Side-chain recognition at a helical face of a rubrerythrin domain

A phenylalanine flanked by lysines and a glutamate marked the binding site on the target, a bacterial rubrerythrin diiron-binding domain-containing protein. Its partner was an 84-residue minibinder of three helices. All structures and binding outcomes described here were computed, and none was measured.

Target sequence: MNVYKYAMKMEKDGENYYRELANKTEDVGLQNILKMLANDEVKHYNIIEQMMKTDVSAELAETDILEDAKNIFVKIKGKNLVFDFDLTQVDFYHKAQEMEEKSYKFYMNMSNKAEIESQRKIFLKLAEQEKKHMFLLENLVEFISRPKTWVENAEFNHLDEY

Starting binder sequence: GREELDAKIERLLDMTQSVLEDAQEEARTASEADKEYVARLARELARLRRAAADPGSPLTREQIEWGLRVLVIMIYYQIAKINQ

Backbone model:
Amino acid sequence: MNVYKYAMKMEKDGENYYRELANKTEDVGLQNILKMLANDEVKHYNIIEQMMKTDVSAELAETDILEDAKNIFVKIKGKNLVFDFDLTQVDFYHKAQEMEEKSYKFYMNMSNKAEIESQRKIFLKLAEQEKKHMFLLENLVEFISRPKTWVENAEFNHLDEY
Amino acid sequence: GREELDAKIERLLDMTQSVLEDAQEEARTASEADKEYVARLARELARLRRAAADPGSPLTREQIEWGLRVLVIMIYYQIAKINQ
Repeated sequence: MNVYKYAMKMEKDGENYYRELANKTEDVGLQNILKMLANDEVKHYNIIEQMMKTDVSAELAETDILEDAKNIFVKIKGKNLVFDFDLTQVDFYHKAQEMEEKSYKFYMNMSNKAEIESQRKIFLKLAEQEKKHMFLLENLVEFISRPKTWVENAEFNHLDEY
Repeated sequence: GREELDAKIERLLDMTQSVLEDAQEEARTASEADKEYVARLARELARLRRAAADPGSPLTREQIEWGLRVLVIMIYYQIAKINQ
């Protein structure tokens, strides 16, 4: 089992998810954020693909990381989290948070087990980017979930000016 | 409670600073209007940081926490706009 191929599948699934969510989102600002997230997943996919091509020795590696990744994918599919009109916008973002947390943990574990310093640094950078995606999604969920009157009374009404 | 909210504020300050630095990097080659907006976002983070450190601040801890979350979204909105 090639751990790079699992990572590439993970990133491809993430790209597809964000593009589907963007297609269901009417707000142009949010669409652009979701497309940015999808484009970042493509960049991650390409980085992993390049690493796989230059690291023949990592082919078909069996690790605890790989088993954890498989288990996370099974859990997500088993929850029947589908893109339809019955799901709230918050539920879509919660699923995205789970996907990013899985990716973060995967890349952190890969960095801890990497024997080549350049690979370790790449995995750490990927993990850092996933952590920022998690942070963004956390704040989007909070923003969507809070009552409108709370937002309208916030200290940031003046920031909408320009 | 209060200690949990304070821990959230510290984490939000740190992460928002990191995201703001990404926006500042994106803005290096952007329009002067985009650079000025990023500069305004930076001043707002500085204001919230001062409020968080000031026991006499007129802002409640909940207002500071919420302000930081809104600011994060505004920063990412700007990053996405610049990258169009």

That phenylalanine, target F135, lay beneath the binder's first helix. The third helix ran from target W150 and F143 to I33 and M36, while the second faced the target's C-terminal stretch around L159. Each mutant was made from, and compared with, the best design so far, called the reference. Mutations always refer to the binder.

1. With N83Q, recognition of the target was predicted to improve. N83, at the end of the third helix, had made no lasting contact, whereas the longer glutamine just reached target M36 and K43. Neighbouring binder Q84 also gained a hydrogen bond to target N32. The extra methylene probably helped this end of the helix settle against the target. The mutant became the reference.

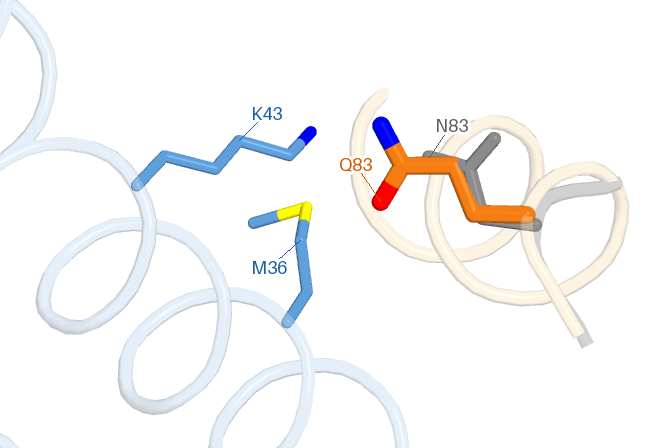
N83Q beside target M36 and K43, with the old side chain gray, the new one orange and target residues blue. In every panel, a dashed line is a polar contact in that particular model; a bond that most other predictions lack is treated as absent in the text.

2. S18Y left the binder's predicted binding about the same. The serine, in the first helix, had formed a hydrogen bond with target K132, and the tyrosine found no steady partner. Binder D22 came to rest against that lysine, perhaps making up the loss, while binder E44 traded target F156 for H158. The reference was kept.

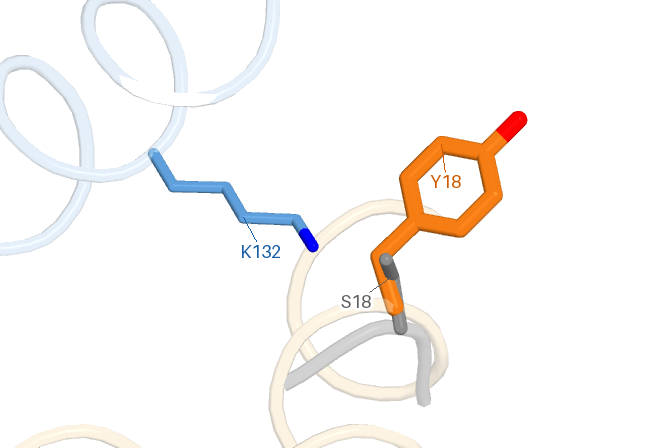
S18Y and target K132.

3. Against the target, the R40K/E65N/V72Q form was predicted to perform far worse than the reference. In the second helix, K40 gave up the arginine's contact with target Y162. In the third, neutral N65 lost the salt bridge to target R146, and polar Q72 only grazed target F135 and N139, where valine had sat snugly. Any of these losses could have contributed, and all three mutations were dropped.

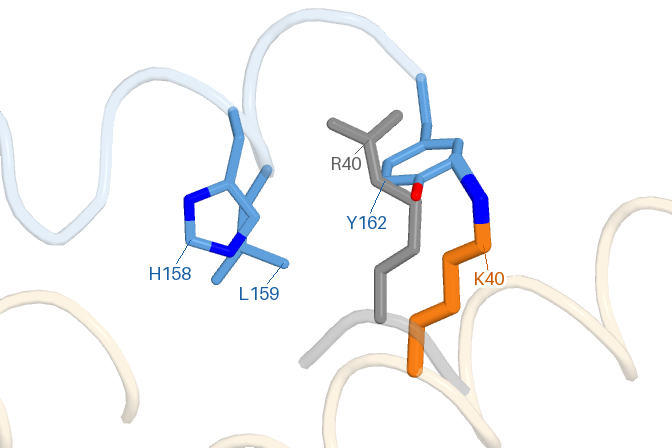
R40K with target H158, L159 and Y162.

4. Against the reference, M15E/Y77F/Q83N lost heavily on predicted binding. E15 still touched target F135, but placed a charge beside the ring. F77 kept the third helix in contact with target G29 and I33 while lacking the hydroxyl that had bonded to D27. Q83N undid the earlier gain, and the hydrogen bond from binder S18 to target K132 also vanished. The loss could not be assigned to one mutation, and the reference stood.

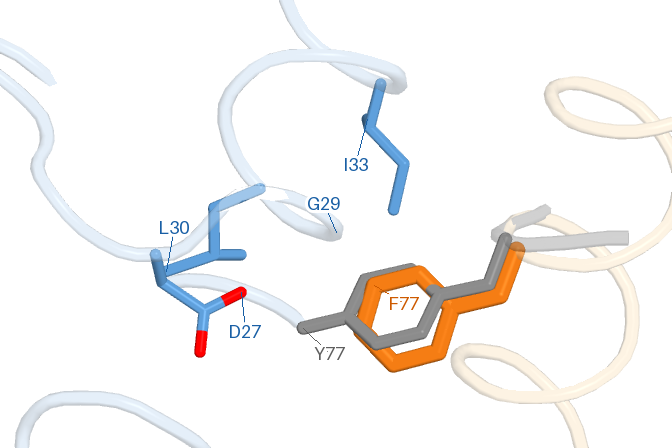
Y77F with target D27, G29, L30 and I33.

5. When T16V/E65V/M74R was introduced, predicted recognition deteriorated. V16 fitted more closely against target F135 than threonine had, but V65 could not pair with target R146. R74, in the third helix, only brushed target L159, a hydrophobic partner better matched to methionine. Those losses plausibly outweighed the added contact, and the mutant was set aside.

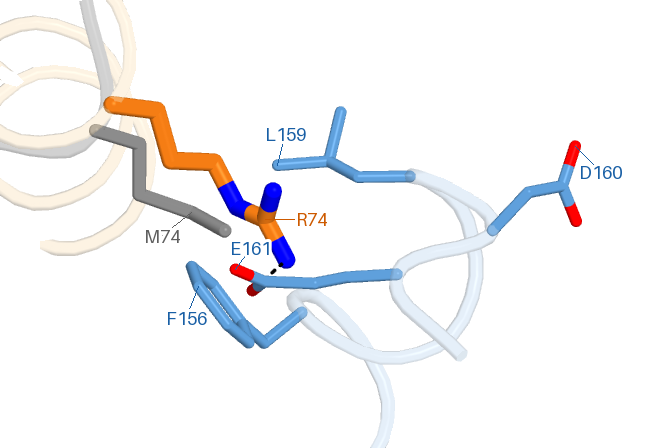
M74R with target F156, L159, D160 and E161.

6. L41M made no clear difference to how well the binder was predicted to bind. The leucine, in the second helix, had only skimmed target L159, and methionine made no steady contact. Binder M15 picked up target K131, without evident benefit. Exchanging similar hydrophobic residues at the margin of the site seemed to matter little, and L41 stayed.

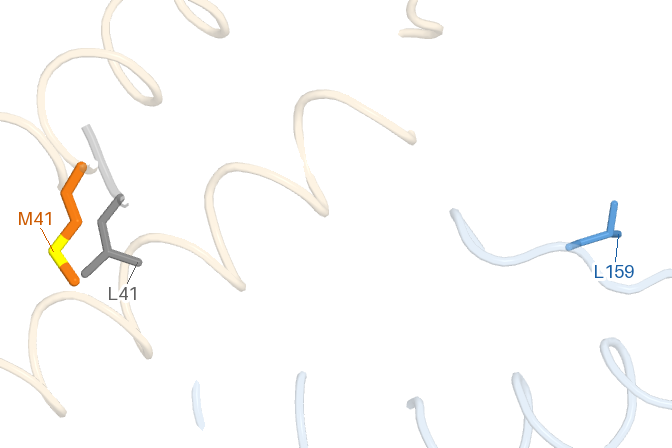
L41M and target L159.

7. The Y76S form performed far worse than the reference in the prediction. From the third helix, the tyrosine had spanned target I33, M36 and L136, a hydrophobic patch shared between two helices. With serine, the model could not place the binder with confidence, so no new contacts could be read. Serine was presumably much too small to cover the patch, and Y76 was retained.

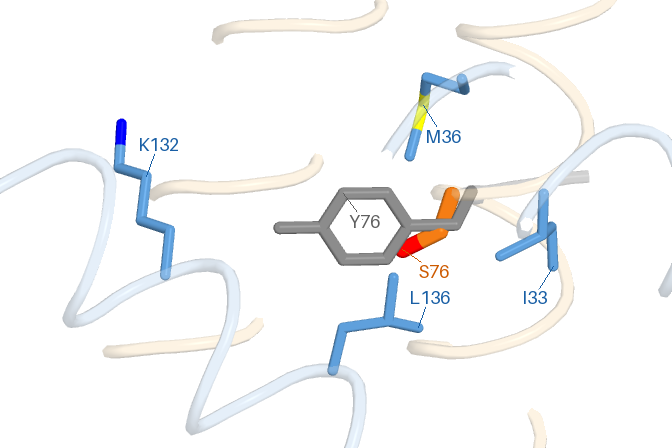
Y76S, laid onto the earlier design's pose, with target I33, M36, K132 and L136.

8. Compared with the reference, D34A/Y77L/I79M came out ahead on predicted binding. Position 34, in the second helix, had no lasting target contact with either side chain. L77 kept the hydrophobic contact with target G29 and I33 and gave up the hydrogen bond to D27, which was therefore dispensable in this setting. M79 drew back from target M36 as binder Q83 settled against it, and binder M15 gained target K131. The contacts did not single out a cause, and all three mutations entered the reference.

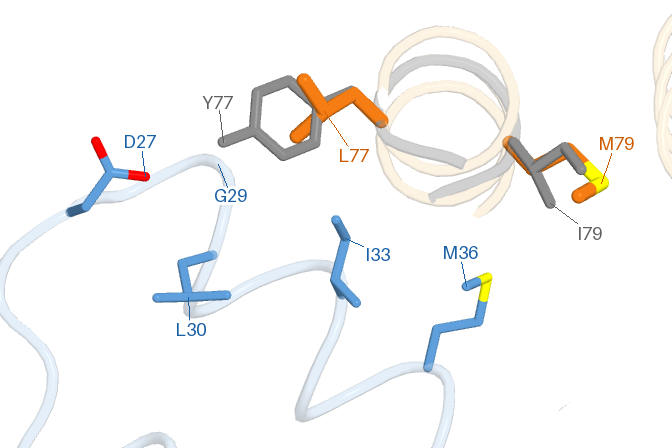
Y77L and I79M with target D27, G29, L30, I33 and M36.

9. On making R40F/E65Q/Q83Y, recognition was predicted to decline. F40 lost the arginine's faint contact with target E161, and Q65 lost the salt bridge to target R146. Y83 left target M36 to lie against N39 and form a hydrogen bond with it. The binder also moved on the target, parting its W66 from target F143. The new bond apparently could not offset these changes, and the mutant was discarded.

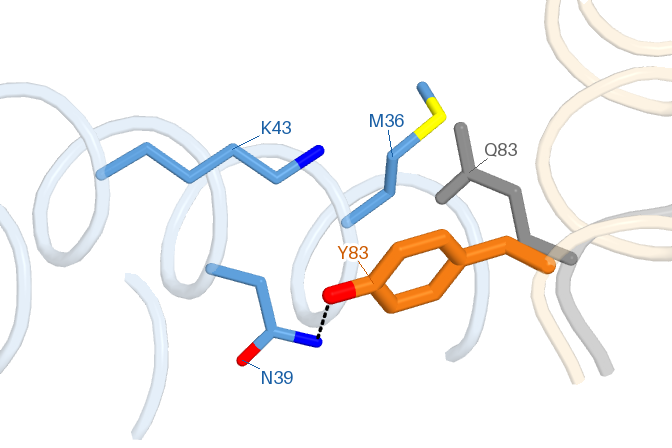
Q83Y with target M36, N39 and K43.

10. V72H gave a binder expected to bind about as well as before. Valine had rested on target F135 and N139; histidine lay against F135 and L136 and formed a hydrogen bond with N139. A ring bearing polar nitrogens suited this mixed surface, but binder V19 lost target F135 and binder M15 lost target K131. Gains and losses may have cancelled, and V72 remained.

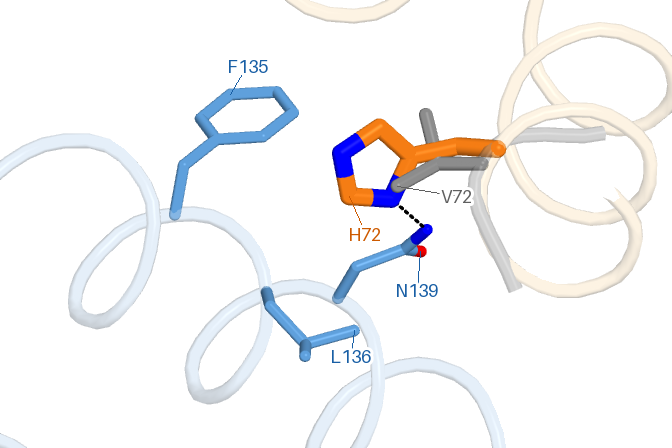
V72H with target F135, L136 and N139.

11. The M15E/E44R/M79K form was modelled as on a par with the reference. E15 kept target F135 but lost the methionine's contacts with K131 and K132, and the bond from binder S18 to that last lysine disappeared. R44, in the second helix, stayed against target L159 and added a salt bridge to D160. K79, like methionine, scarcely reached target M36. A gain at one position might have masked a loss at another. The reference did not change.

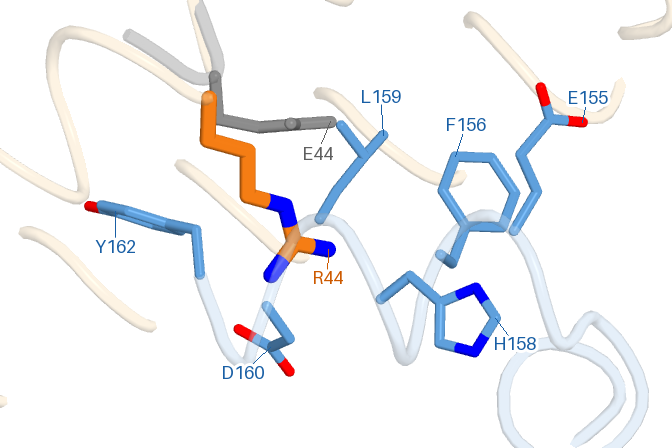
E44R with target E155, F156, H158, L159, D160 and Y162.

12. Against the reference, E44D lost on predicted binding. Glutamate had reached target L159, whereas aspartate, one methylene shorter, held no steady contact. It presumably kept the drawback of a negative charge near an acidic stretch of the target while offering nothing in return. The mutation was not kept.

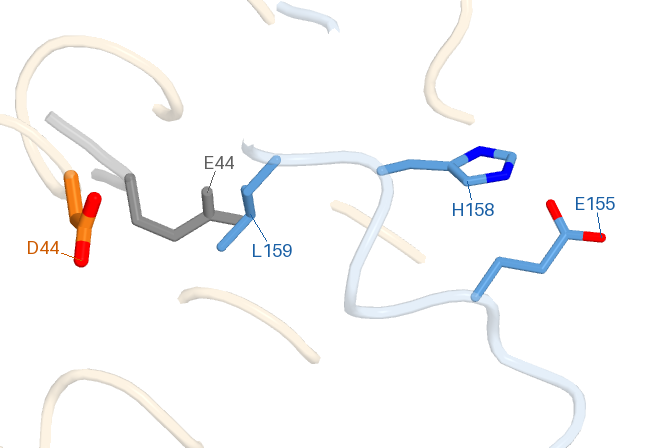
E44D with target E155, H158 and L159.

13. With R47I in place, predicted recognition deteriorated sharply. The arginine, in the second helix, had made only glancing contact with target E155. Isoleucine lay against target L159, and binder L71 and A80 gained target F156 and M36, respectively, so the contacts did not explain the result. One possibility was that the positive charge had complemented the nearby acids without a fixed pairing. R47 was preserved.

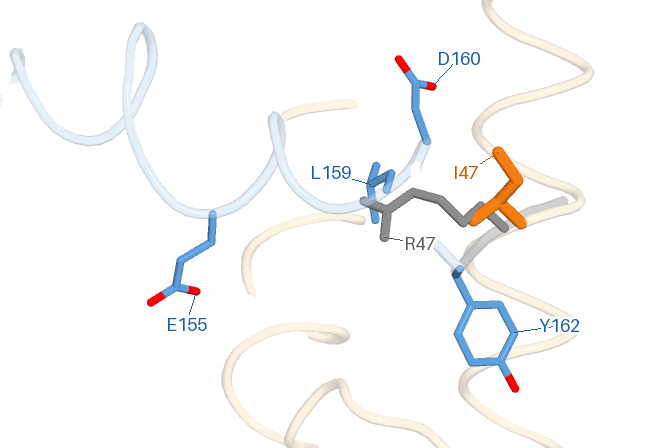
R47I with target E155, L159, D160 and Y162.

14. M15R made the binder's predicted binding much worse. Methionine had lain across target K131, K132 and F135, and arginine kept only F135. A neutral, flexible chain can nestle against the aliphatic stems of lysines, whereas another positive charge would probably be repelled. Glutamate had also lost both lysines, suggesting that charge of either sign fitted less well here. M15 stayed in the reference.

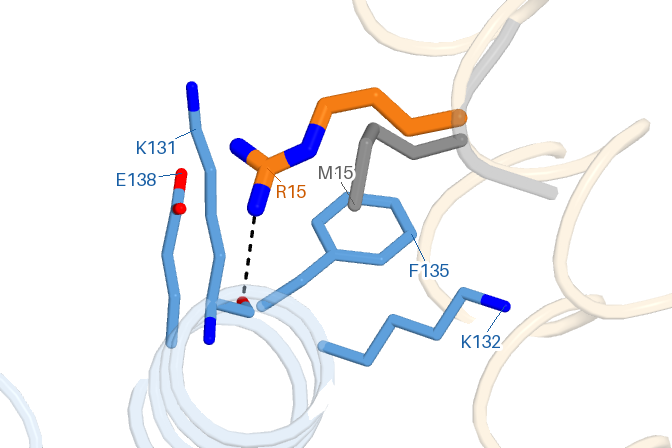
M15R with target K131, K132, F135 and E138.

15. Against the target, the E44R form was predicted to perform better than the reference. Arginine exchanged the glutamate's contact with target L159 for a salt bridge with D160. A long, basic side chain appeared to suit this acidic stretch, consistent with the poorer showing of aspartate. The result also suggested that M15E, M79K or both had offset this benefit in mutant 11. E44R was carried forward.

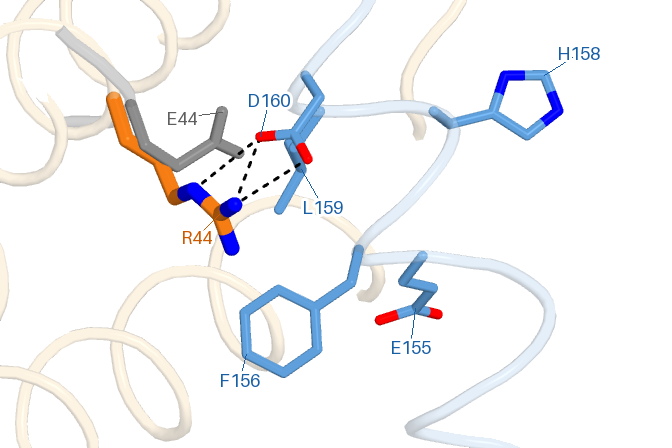
E44R with target E155, F156, H158, L159 and D160.

16. Set against the reference, Q78V fell behind on predicted binding. The glutamine, in the third helix, had no steady partner, while valine touched target Y162. That added contact did not account for the decline, though a β-branched residue may have made the helix less stable. Q78 was kept.

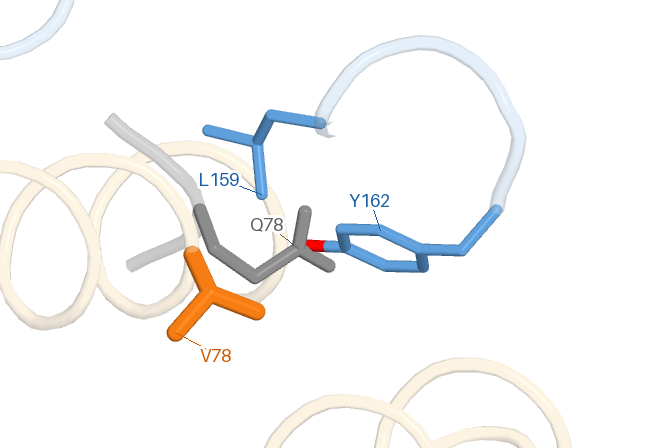
Q78V with target L159 and Y162.

The best design overall was mutant 15, carrying D34A/E44R/Y77L/I79M/N83Q. It was predicted to bind far better than the starting binder, with a confidently modelled interface.

Final binder sequence: GREELDAKIERLLDMTQSVLEDAQEEARTASEAAKEYVARLARRLARLRRAAADPGSPLTREQIEWGLRVLVIMIYLQMAKIQQ

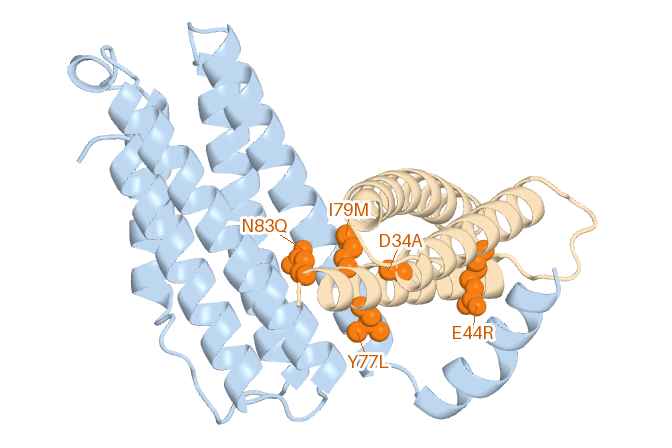
The final complex, with the target pale blue, the binder pale orange and the side chains that differ from the start shown as orange spheres.

The predictions favored a hydrophobic third helix, with large Y76 covering target I33, M36 and L136, leucine at 77 against target G29 and I33, and glutamine over asparagine at 83, beside target M36. Position 72 accepted valine or histidine. Binder W66, R69, V70 and I73 filled out this face but were never varied. In the first helix, neutral M15 was preferred where target F135 adjoined K131 and K132.

Around this core, the predictions favored complementary charge. In the final model, binder R44 and R47 both paired with target D160, and binder R11, D22 and E65 with target E138, K132 and R146, respectively. Every mutant that replaced E65 fared worse, although each carried other mutations too. The changes to avoid, by these predictions, were a small residue at 76, a positive charge at 15, a short acid at 44, isoleucine in place of the arginine at 47, and valine at 78.